Redesigning a nanobody against a bacterial DUF3850 domain-containing protein

The target, a bacterial DUF3850 domain-containing protein: MKTHDLKIASQHFAPVYVGVKTAELRKNDRDYQVGDLLKLREFSDGEYTGHFVIREVTHVTDVGFVAEGYVLLSMIPMNLLEAA

The starting nanobody, numbered sequentially along its chain: QVQLVESGGGSVQAGGSLRLSCAASGRIFSLLAMAWFRQAPGKERENVAVINDDGGDTYYAESVKGRFTISRDNAKNTVYLQMNSLKPEDTAVYYCAAALVYPPDPTRPSIYDYWGQGTQVTVSS

The two are predicted to dock like this:
Amino acid sequence: MKTHDLKIASQHFAPVYVGVKTAELRKNDRDYQVGDLLKLREFSDGEYTGHFVIREVTHVTDVGFVAEGYVLLSMIPMNLLEAA
Amino acid sequence: QVQLVESGGGSVQAGGSLRLSCAASGRIFSLLAMAWFRQAPGKERENVAVINDDGGDTYYAESVKGRFTISRDNAKNTVYLQMNSLKPEDTAVYYCAAALVYPPDPTRPSIYDYWGQGTQVTVSS
């Protein structure tokens, strides 16, 4: 289980933490795997705000046929029992 | 799973100080936002203070601003609440809580996934 620290723009941050945005489109430069954690840190005006949300990757879809080198990461709230 | 255990509560006269500690178990402590809540008899549970995952951002209830300080030591899996200039109205059970999100308004109890059992703080006149 790896934790990936990722920037997220403010316009996308709230939809993730309220639960309506359940996927992230990312260049696969991090070798994302199912079960990895995404720590999505809000980044605005050139700096981190300090806000964050944690999600668990449940599926990795290769979208290279549309955007070379990219994956669509399906994600859910982390299962805290597995983190123990 | 995360288990939270508060300590440091007790009785003190008005104007005194107490330091609460919350020890967390588990491997994910450094990922979590941490908070202190309190509940006085006959009142709703209310937020006292919040701290993000690395301590770079904090939030305080207006009633405790300037008197209470939240801090954390991620190497020891511990969050603290330093309470100075205590008043009788600070009398309550104090709860440690943890969340997987630190949003712009982090004061709602519903965003916190884990709670301690509470520690009593009593401030007498």

Nothing here is measured in a lab: every structure and every outcome is a computed prediction.

1. Phenylalanine in place of the nanobody's Pro104, in CDR3, is computed to be strongly unfavorable. The proline rests against two target residues, Tyr17 on a helix and His51 in a loop, while phenylalanine keeps only His51. Losing Tyr17, along with the bend that proline imposes on the backbone, is a plausible cause. The starting design remains the template, the best design so far and the one each new variant is built on and compared with.

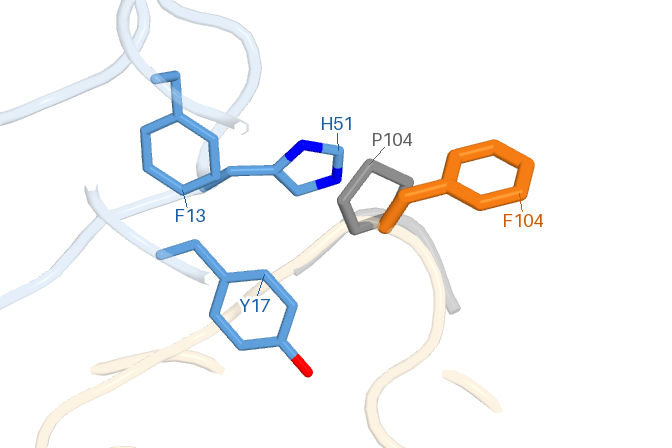
Phenylalanine in place of Pro104 near the target's Phe13, Tyr17 and His51, with the old side chain in gray, the new one in orange and target residues in blue. Throughout, dashed lines are the polar contacts of just the one model drawn; the text follows the consensus of the predictions, so the two can differ.

2. Glutamine in place of Pro104 is predicted to destabilize the complex. This flexible, polar side chain also holds on to the target's His51 and lets go of Tyr17, which suggests that proline suits the loop as it is currently shaped. The contacts do not explain why glutamine costs less than phenylalanine.

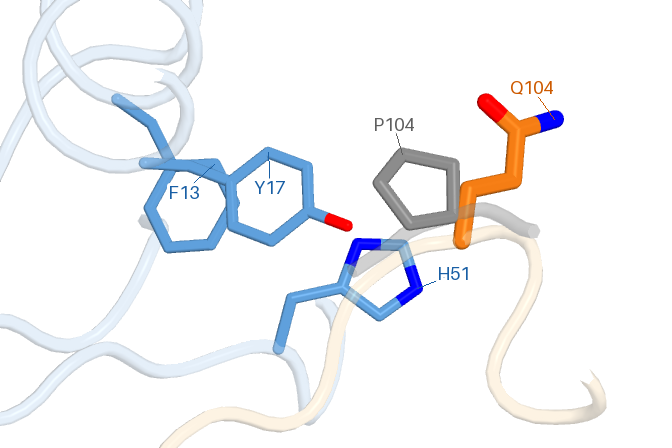
Glutamine in place of Pro104, with the target's Phe13, Tyr17 and His51.

3. Threonine in place of Asp53 in CDR2, together with asparagine in place of Tyr102 in CDR3, is computed to be highly unfavorable. The variant has no reliable modelled position on the target. In the template, Asp53 forms a salt bridge with the target's Lys39, and Tyr102 lies across the target's Gly50, His51 and Phe52. A charge and a large ring disappear at once, so the blame cannot be divided.

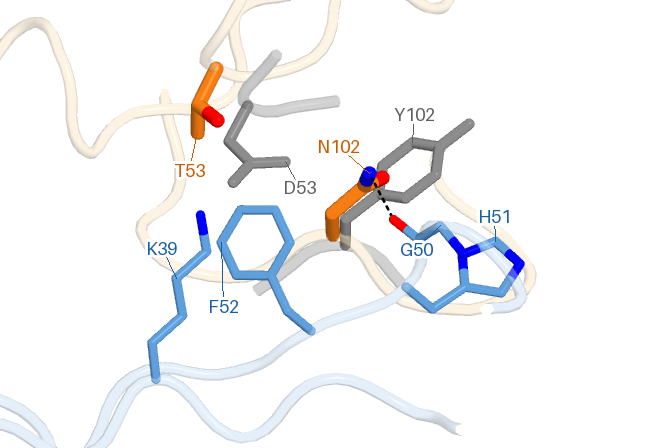
Threonine in place of Asp53 and asparagine in place of Tyr102, with the target's Lys39, Gly50, His51 and Phe52.

4. With histidine in place of the nanobody's Asn52, the complex is predicted to be sharply destabilized. Histidine keeps asparagine's hydrogen bond to the backbone of the target's Gly50 and adds packing against Gly50 and Phe52. Its neighbors, however, lose packing contacts: Ala33 with the target's Phe52, Asp53 with Lys39, and Tyr102 with Gly50. The ring seems to make room for itself at their expense.

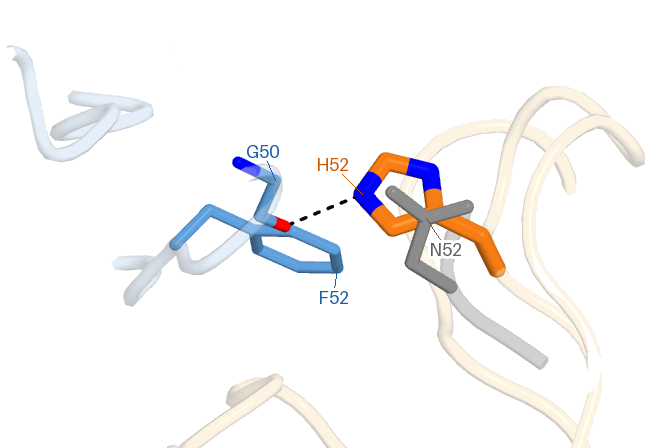
Histidine in place of Asn52, with the target's Gly50 and Phe52.

5. Lysine in place of Tyr102 is computed to be very unfavorable. Position 102 still touches the target's Phe52 and hydrogen bonds to it backbone to backbone, but no longer covers Gly50 and His51. Nearby, the nanobody's Asn52 gains contact with Phe52 and Asp53 stops packing against Lys39. A thin, charged chain is probably a poor substitute for a flat ring on this surface.

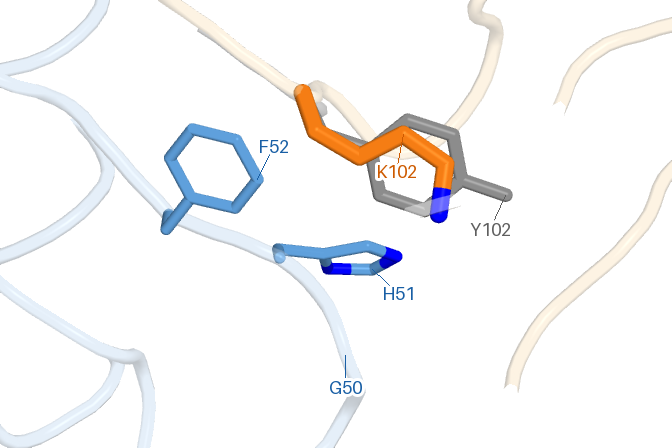
Lysine in place of Tyr102, with the target's Gly50, His51 and Phe52.

6. Leucine in place of Tyr102 is predicted to destabilize the complex. It preserves the backbone bond and the packing on the target's His51 and Phe52, but misses Gly50. The nanobody's Asn52 also loses its hydrogen bond to Gly50, while Asp57 moves into contact there. Leucine covers more of the patch than lysine and costs less, yet being hydrophobic does not appear to be enough.

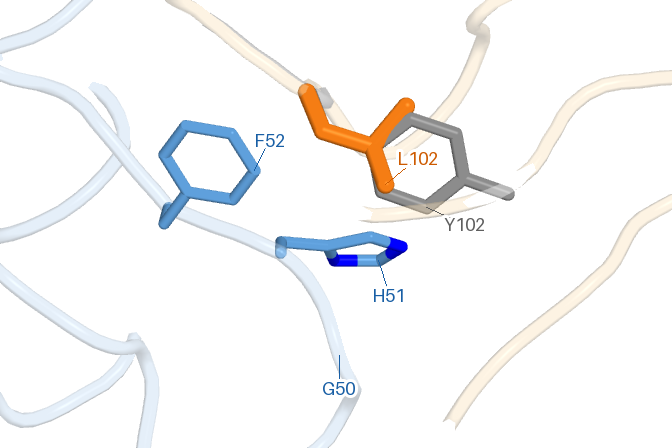
Leucine in place of Tyr102, with the target's Gly50, His51 and Phe52.

7. Pairing leucine in place of Tyr102 with glycine in place of Pro104 is computed to be strongly unfavorable. No dependable binding geometry emerges. Leucine alone does less harm, so glycine appears to add to the damage, perhaps by removing the proline ring that meets the target's Tyr17 and His51 and loosening an already weakened loop.

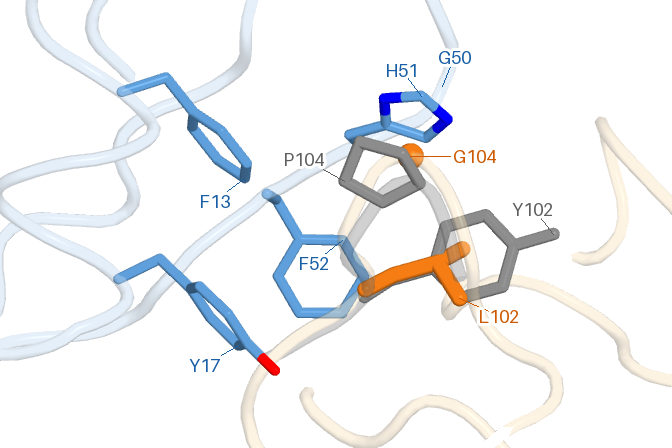
Leucine in place of Tyr102 and glycine in place of Pro104, with the target's Phe13, Tyr17, Gly50, His51 and Phe52.

8. Phenylalanine in place of Tyr102 is computed to be about neutral, and the template keeps its tyrosine. The new ring covers the target's Gly50, His51 and Phe52 just as the old one does, with the backbone bond intact. The aromatic ring therefore seems to matter much more than the hydroxyl. The hydrogen bond from the nanobody's Asn52 to Gly50 disappears at no apparent cost, so it may not be essential.

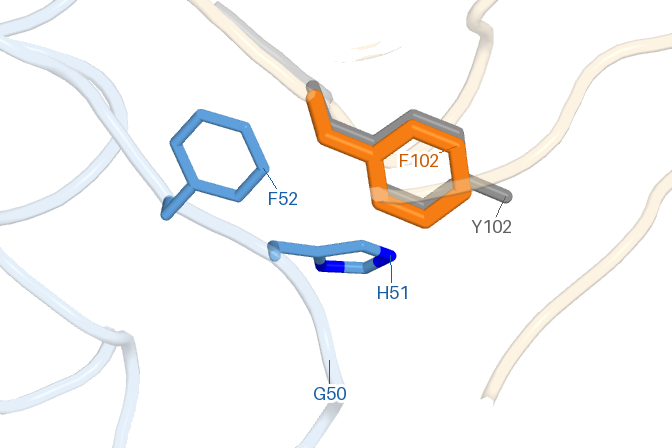
Phenylalanine in place of Tyr102, with the target's Gly50, His51 and Phe52.

9. Glutamine in place of Asn52, combined with glutamate in place of Tyr114 in CDR3, is predicted to destabilize the complex severely. The nanobody cannot be placed with confidence. Glutamine lengthens the side chain that bonds to the target's Gly50, and glutamate puts a charge where a ring rested on the target's Leu80. Either could be responsible.

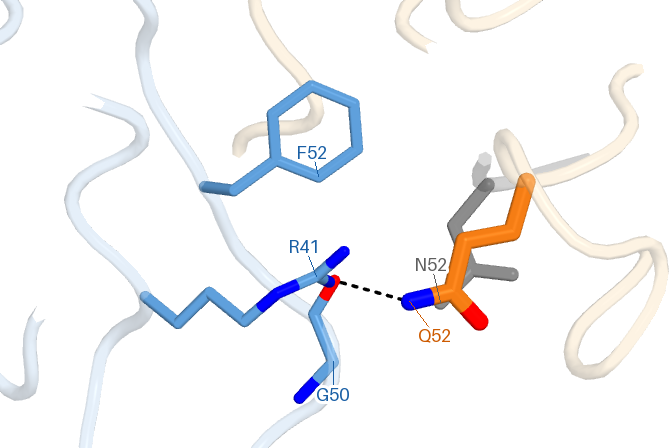
Glutamine in place of Asn52, with the target's Arg41, Gly50 and Phe52.

10. A variant with isoleucine in place of Asn52 and tyrosine in place of Pro104 is computed to be highly unfavorable. Its arrangement on the target is too uncertain to read contacts from. Isoleucine's branched side chain cannot hydrogen bond to the target's Gly50, and tyrosine resembles the phenylalanine that fared poorly at position 104 in variant 1. Their effects cannot be separated here.

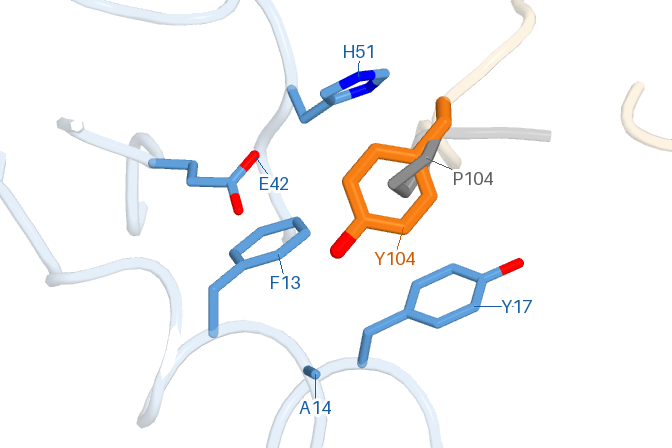
Tyrosine in place of Pro104, with the target's Phe13, Ala14, Tyr17, Glu42 and His51.

11. Serine in place of Asp53 is predicted to destabilize the complex greatly. This single replacement is enough to leave the nanobody without a credible modelled pose. Aspartate packs against the target's Lys39 and Phe52 and pairs with the lysine's positive charge, whereas serine is shorter and neutral. The salt bridge looks like an anchor, and its loss could also have contributed to the result of variant 3.

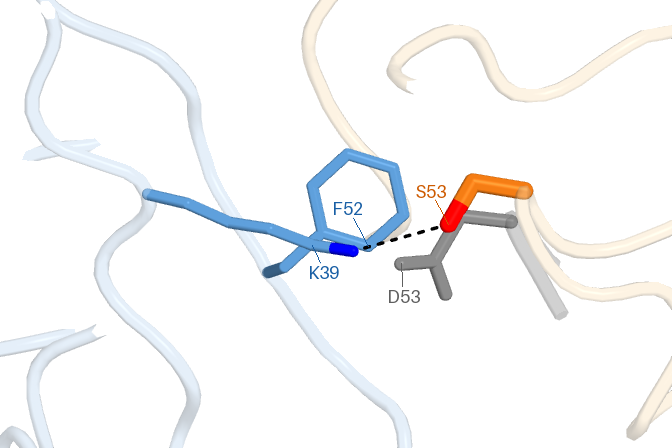
Serine in place of Asp53, with the target's Lys39 and Phe52.

12. Glycine in place of Pro103, in CDR3, is computed to be favorable. Proline packs against the target's Tyr17, while glycine only grazes Tyr17 and His51. However, the backbone of the neighboring Pro104 gains a hydrogen bond to Tyr17, and Asp53 gives up its packing on Lys39 but keeps the salt bridge. Two consecutive prolines make a stiff segment, and relaxing one may let the loop settle better against the helix. This variant becomes the template.

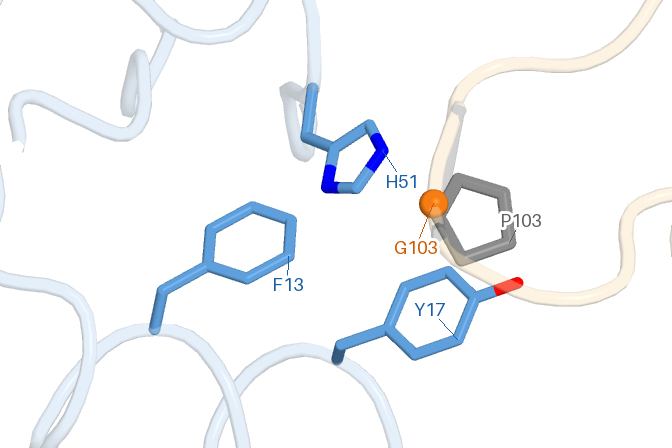
Glycine in place of Pro103, with the target's Phe13, Tyr17 and His51.

13. Phenylalanine in place of Pro104, now following Gly103, leaves the predicted stability essentially unchanged. The ring lies along the target's helix, touching Phe13, Ala14 and Tyr17, in exchange for the contact with His51 and the backbone hydrogen bond to Tyr17. The same replacement is very costly in variant 1, so glycine probably gives the ring the freedom to reach the helix. With no clear gain, the template keeps Pro104.

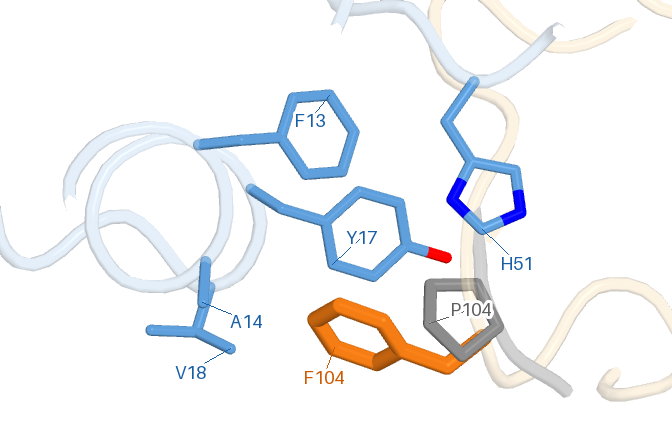
Phenylalanine in place of Pro104, with the target's Phe13, Ala14, Tyr17, Val18 and His51.

14. Proline in place of Ser30, in CDR1, has no appreciable computed effect. Both residues sit at the fringe of the interface, hardly reaching the target's Lys39, so there is little to gain or lose. The template keeps its serine.

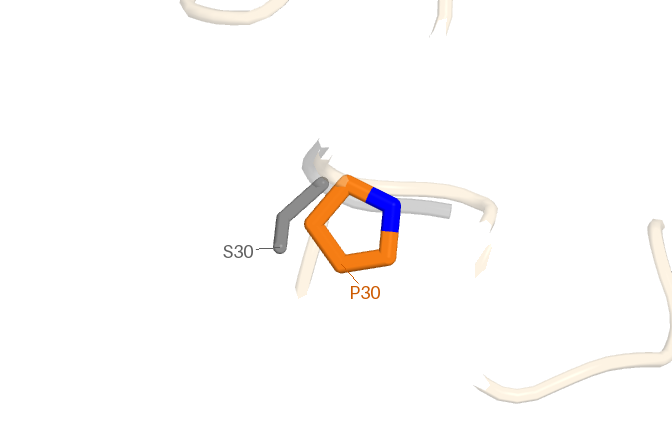
Proline in place of Ser30, with no target residue near enough to be drawn.

15. Aspartate in place of Tyr102 is computed to be strongly unfavorable. The prediction no longer settles on a trustworthy complex. A short, charged side chain would cover little of the target's Gly50, His51 and Phe52, and is costly to shield from water. This fits the pattern at position 102, where only another aromatic ring has matched tyrosine.

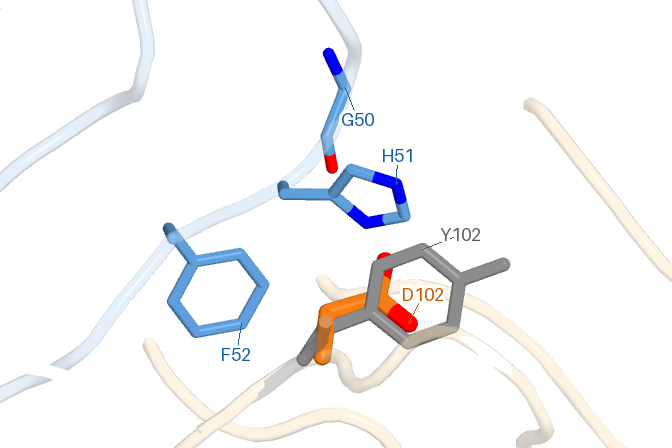
Aspartate in place of Tyr102, with the target's Gly50, His51 and Phe52.

16. Glutamate in place of Leu31 in CDR1, along with phenylalanine in place of Pro104, is predicted to stabilize the complex. Leucine only brushes the target's Thr3, Leu37, Lys39, Phe52 and Ile54. Glutamate forms a salt bridge and a backbone hydrogen bond with Lys39, though it also comes close to the like-charged Asp5 of the target. Phe104 again lies against Phe13, Ala14 and Tyr17. Because phenylalanine alone is neutral on this template, the gain most likely comes from glutamate giving Lys39 a second acidic partner. Both replacements enter the template.

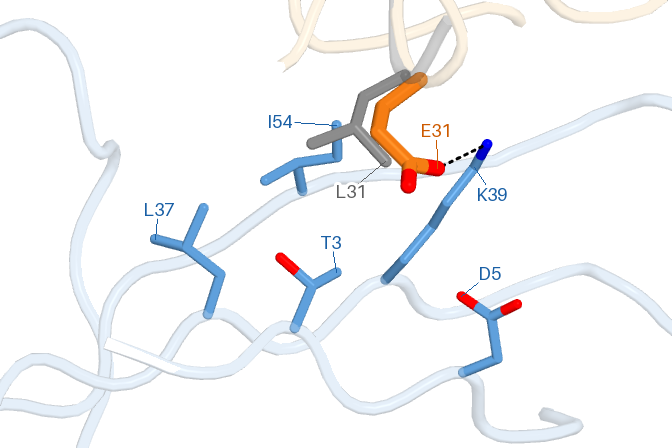
Glutamate in place of Leu31, with the target's Thr3, Asp5, Leu37, Lys39 and Ile54.

17. Tyrosine in place of Leu100, in CDR3, is computed to be favorable. Like leucine, it packs on the target's Ile54 and Met78 and makes a backbone-to-backbone hydrogen bond with Ile54. The nanobody's Ile28 meanwhile loses touch with Met78. The broader ring may cover this hydrophobic patch more fully, but the contacts alone do not account for the gain. Tyr100 is carried forward in the template.

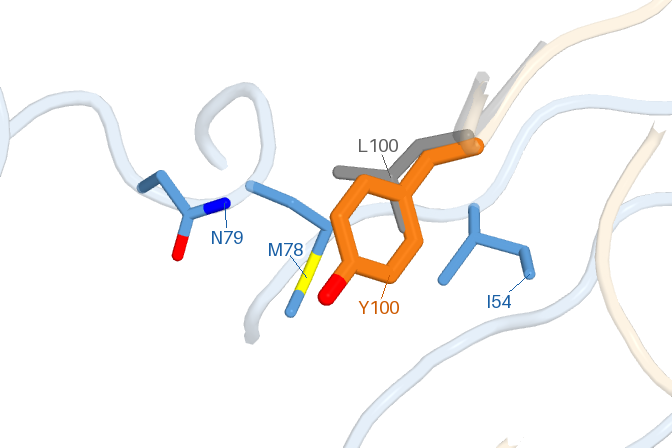
Tyrosine in place of Leu100, with the target's Ile54, Met78 and Asn79.

18. Histidine in place of Asn52, on the updated template, is predicted to destabilize the complex heavily. It keeps the hydrogen bond to the target's Gly50 and packs against that residue. Elsewhere, Asp53 gains a salt bridge with the target's Arg41, and Tyr114 gains a hydrogen bond and packing with Glu82. As in variant 4, though, the nanobody's Ala33 is parted from the target's Phe52. That shared loss suggests the ring disturbs a close fit that extra polar contacts cannot make up for.

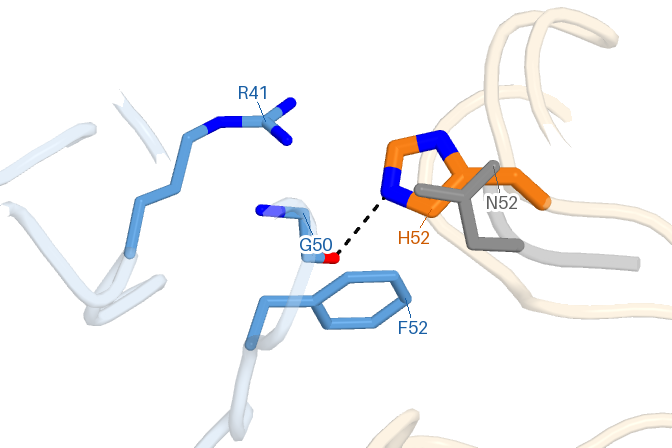
Histidine in place of Asn52, with the target's Arg41, Gly50 and Phe52.

19. Tyrosine in place of Val101 in CDR3, with proline restored in place of Gly103, is computed to be very unfavorable. Tyr101 keeps valine's contacts with the target's Tyr17 and Val53 and adds Phe13, while Pro103 only skims His51. Asp53 gains a salt bridge with the target's Arg41, but the nanobody's Asp105 loses its hydrogen bond to Tyr17. The variant recreates the Pro103 and Phe104 pairing of variant 1, which may explain the result, although crowding by tyrosine cannot be excluded. Neither replacement is kept.

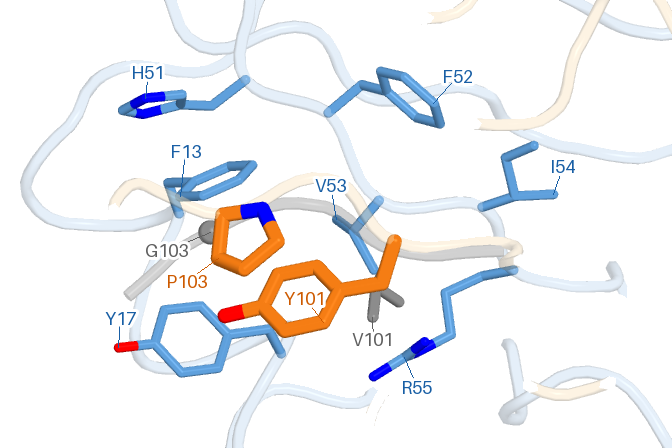
Tyrosine in place of Val101 and proline in place of Gly103, with the target's Phe13, Tyr17, His51, Phe52 and Val53.

The best design overall is variant 17, which carries Glu31, Tyr100, Gly103 and Phe104. It is predicted to form a far more stable complex than the starting nanobody, and its interface is modelled with confidence.

Its sequence: QVQLVESGGGSVQAGGSLRLSCAASGRIFSELAMAWFRQAPGKERENVAVINDDGGDTYYAESVKGRFTISRDNAKNTVYLQMNSLKPEDTAVYYCAAAYVYGFDPTRPSIYDYWGQGTQVTVSS

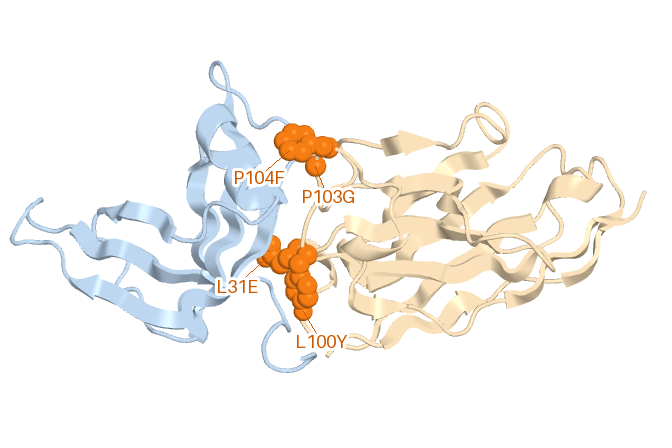
The whole final complex, with the target in pale blue, the nanobody in pale orange and the side chains that differ from the start as orange spheres.

The predictions favor a binder whose CDR3 runs along the target's strand from Phe52 to Ile54, held by backbone hydrogen bonds from positions 102 and 100. Position 102 calls for an aromatic ring, tyrosine or phenylalanine, to cover the target's Gly50, His51 and Phe52. At position 100, tyrosine is preferred to leucine over Ile54 and Met78, while Val101 sits between the target's Tyr17 and Val53.

Toward the target's helix, the predictions favor glycine at position 103. With it, either proline or phenylalanine works at 104, and in the best design Asp105 adds a hydrogen bond to Tyr17. The target's Lys39 is best met by acidic side chains, with Asp53 as the apparent anchor and Glu31 as a second partner. Compact residues, Ala33 and Asn52, suit the space around the target's Phe52 and Gly50.

The replacements to avoid, as computed, are those that remove the charge at 53, put histidine at 52, swap the ring at 102 for an aliphatic or charged side chain, or give up Pro104 while position 103 is still a proline.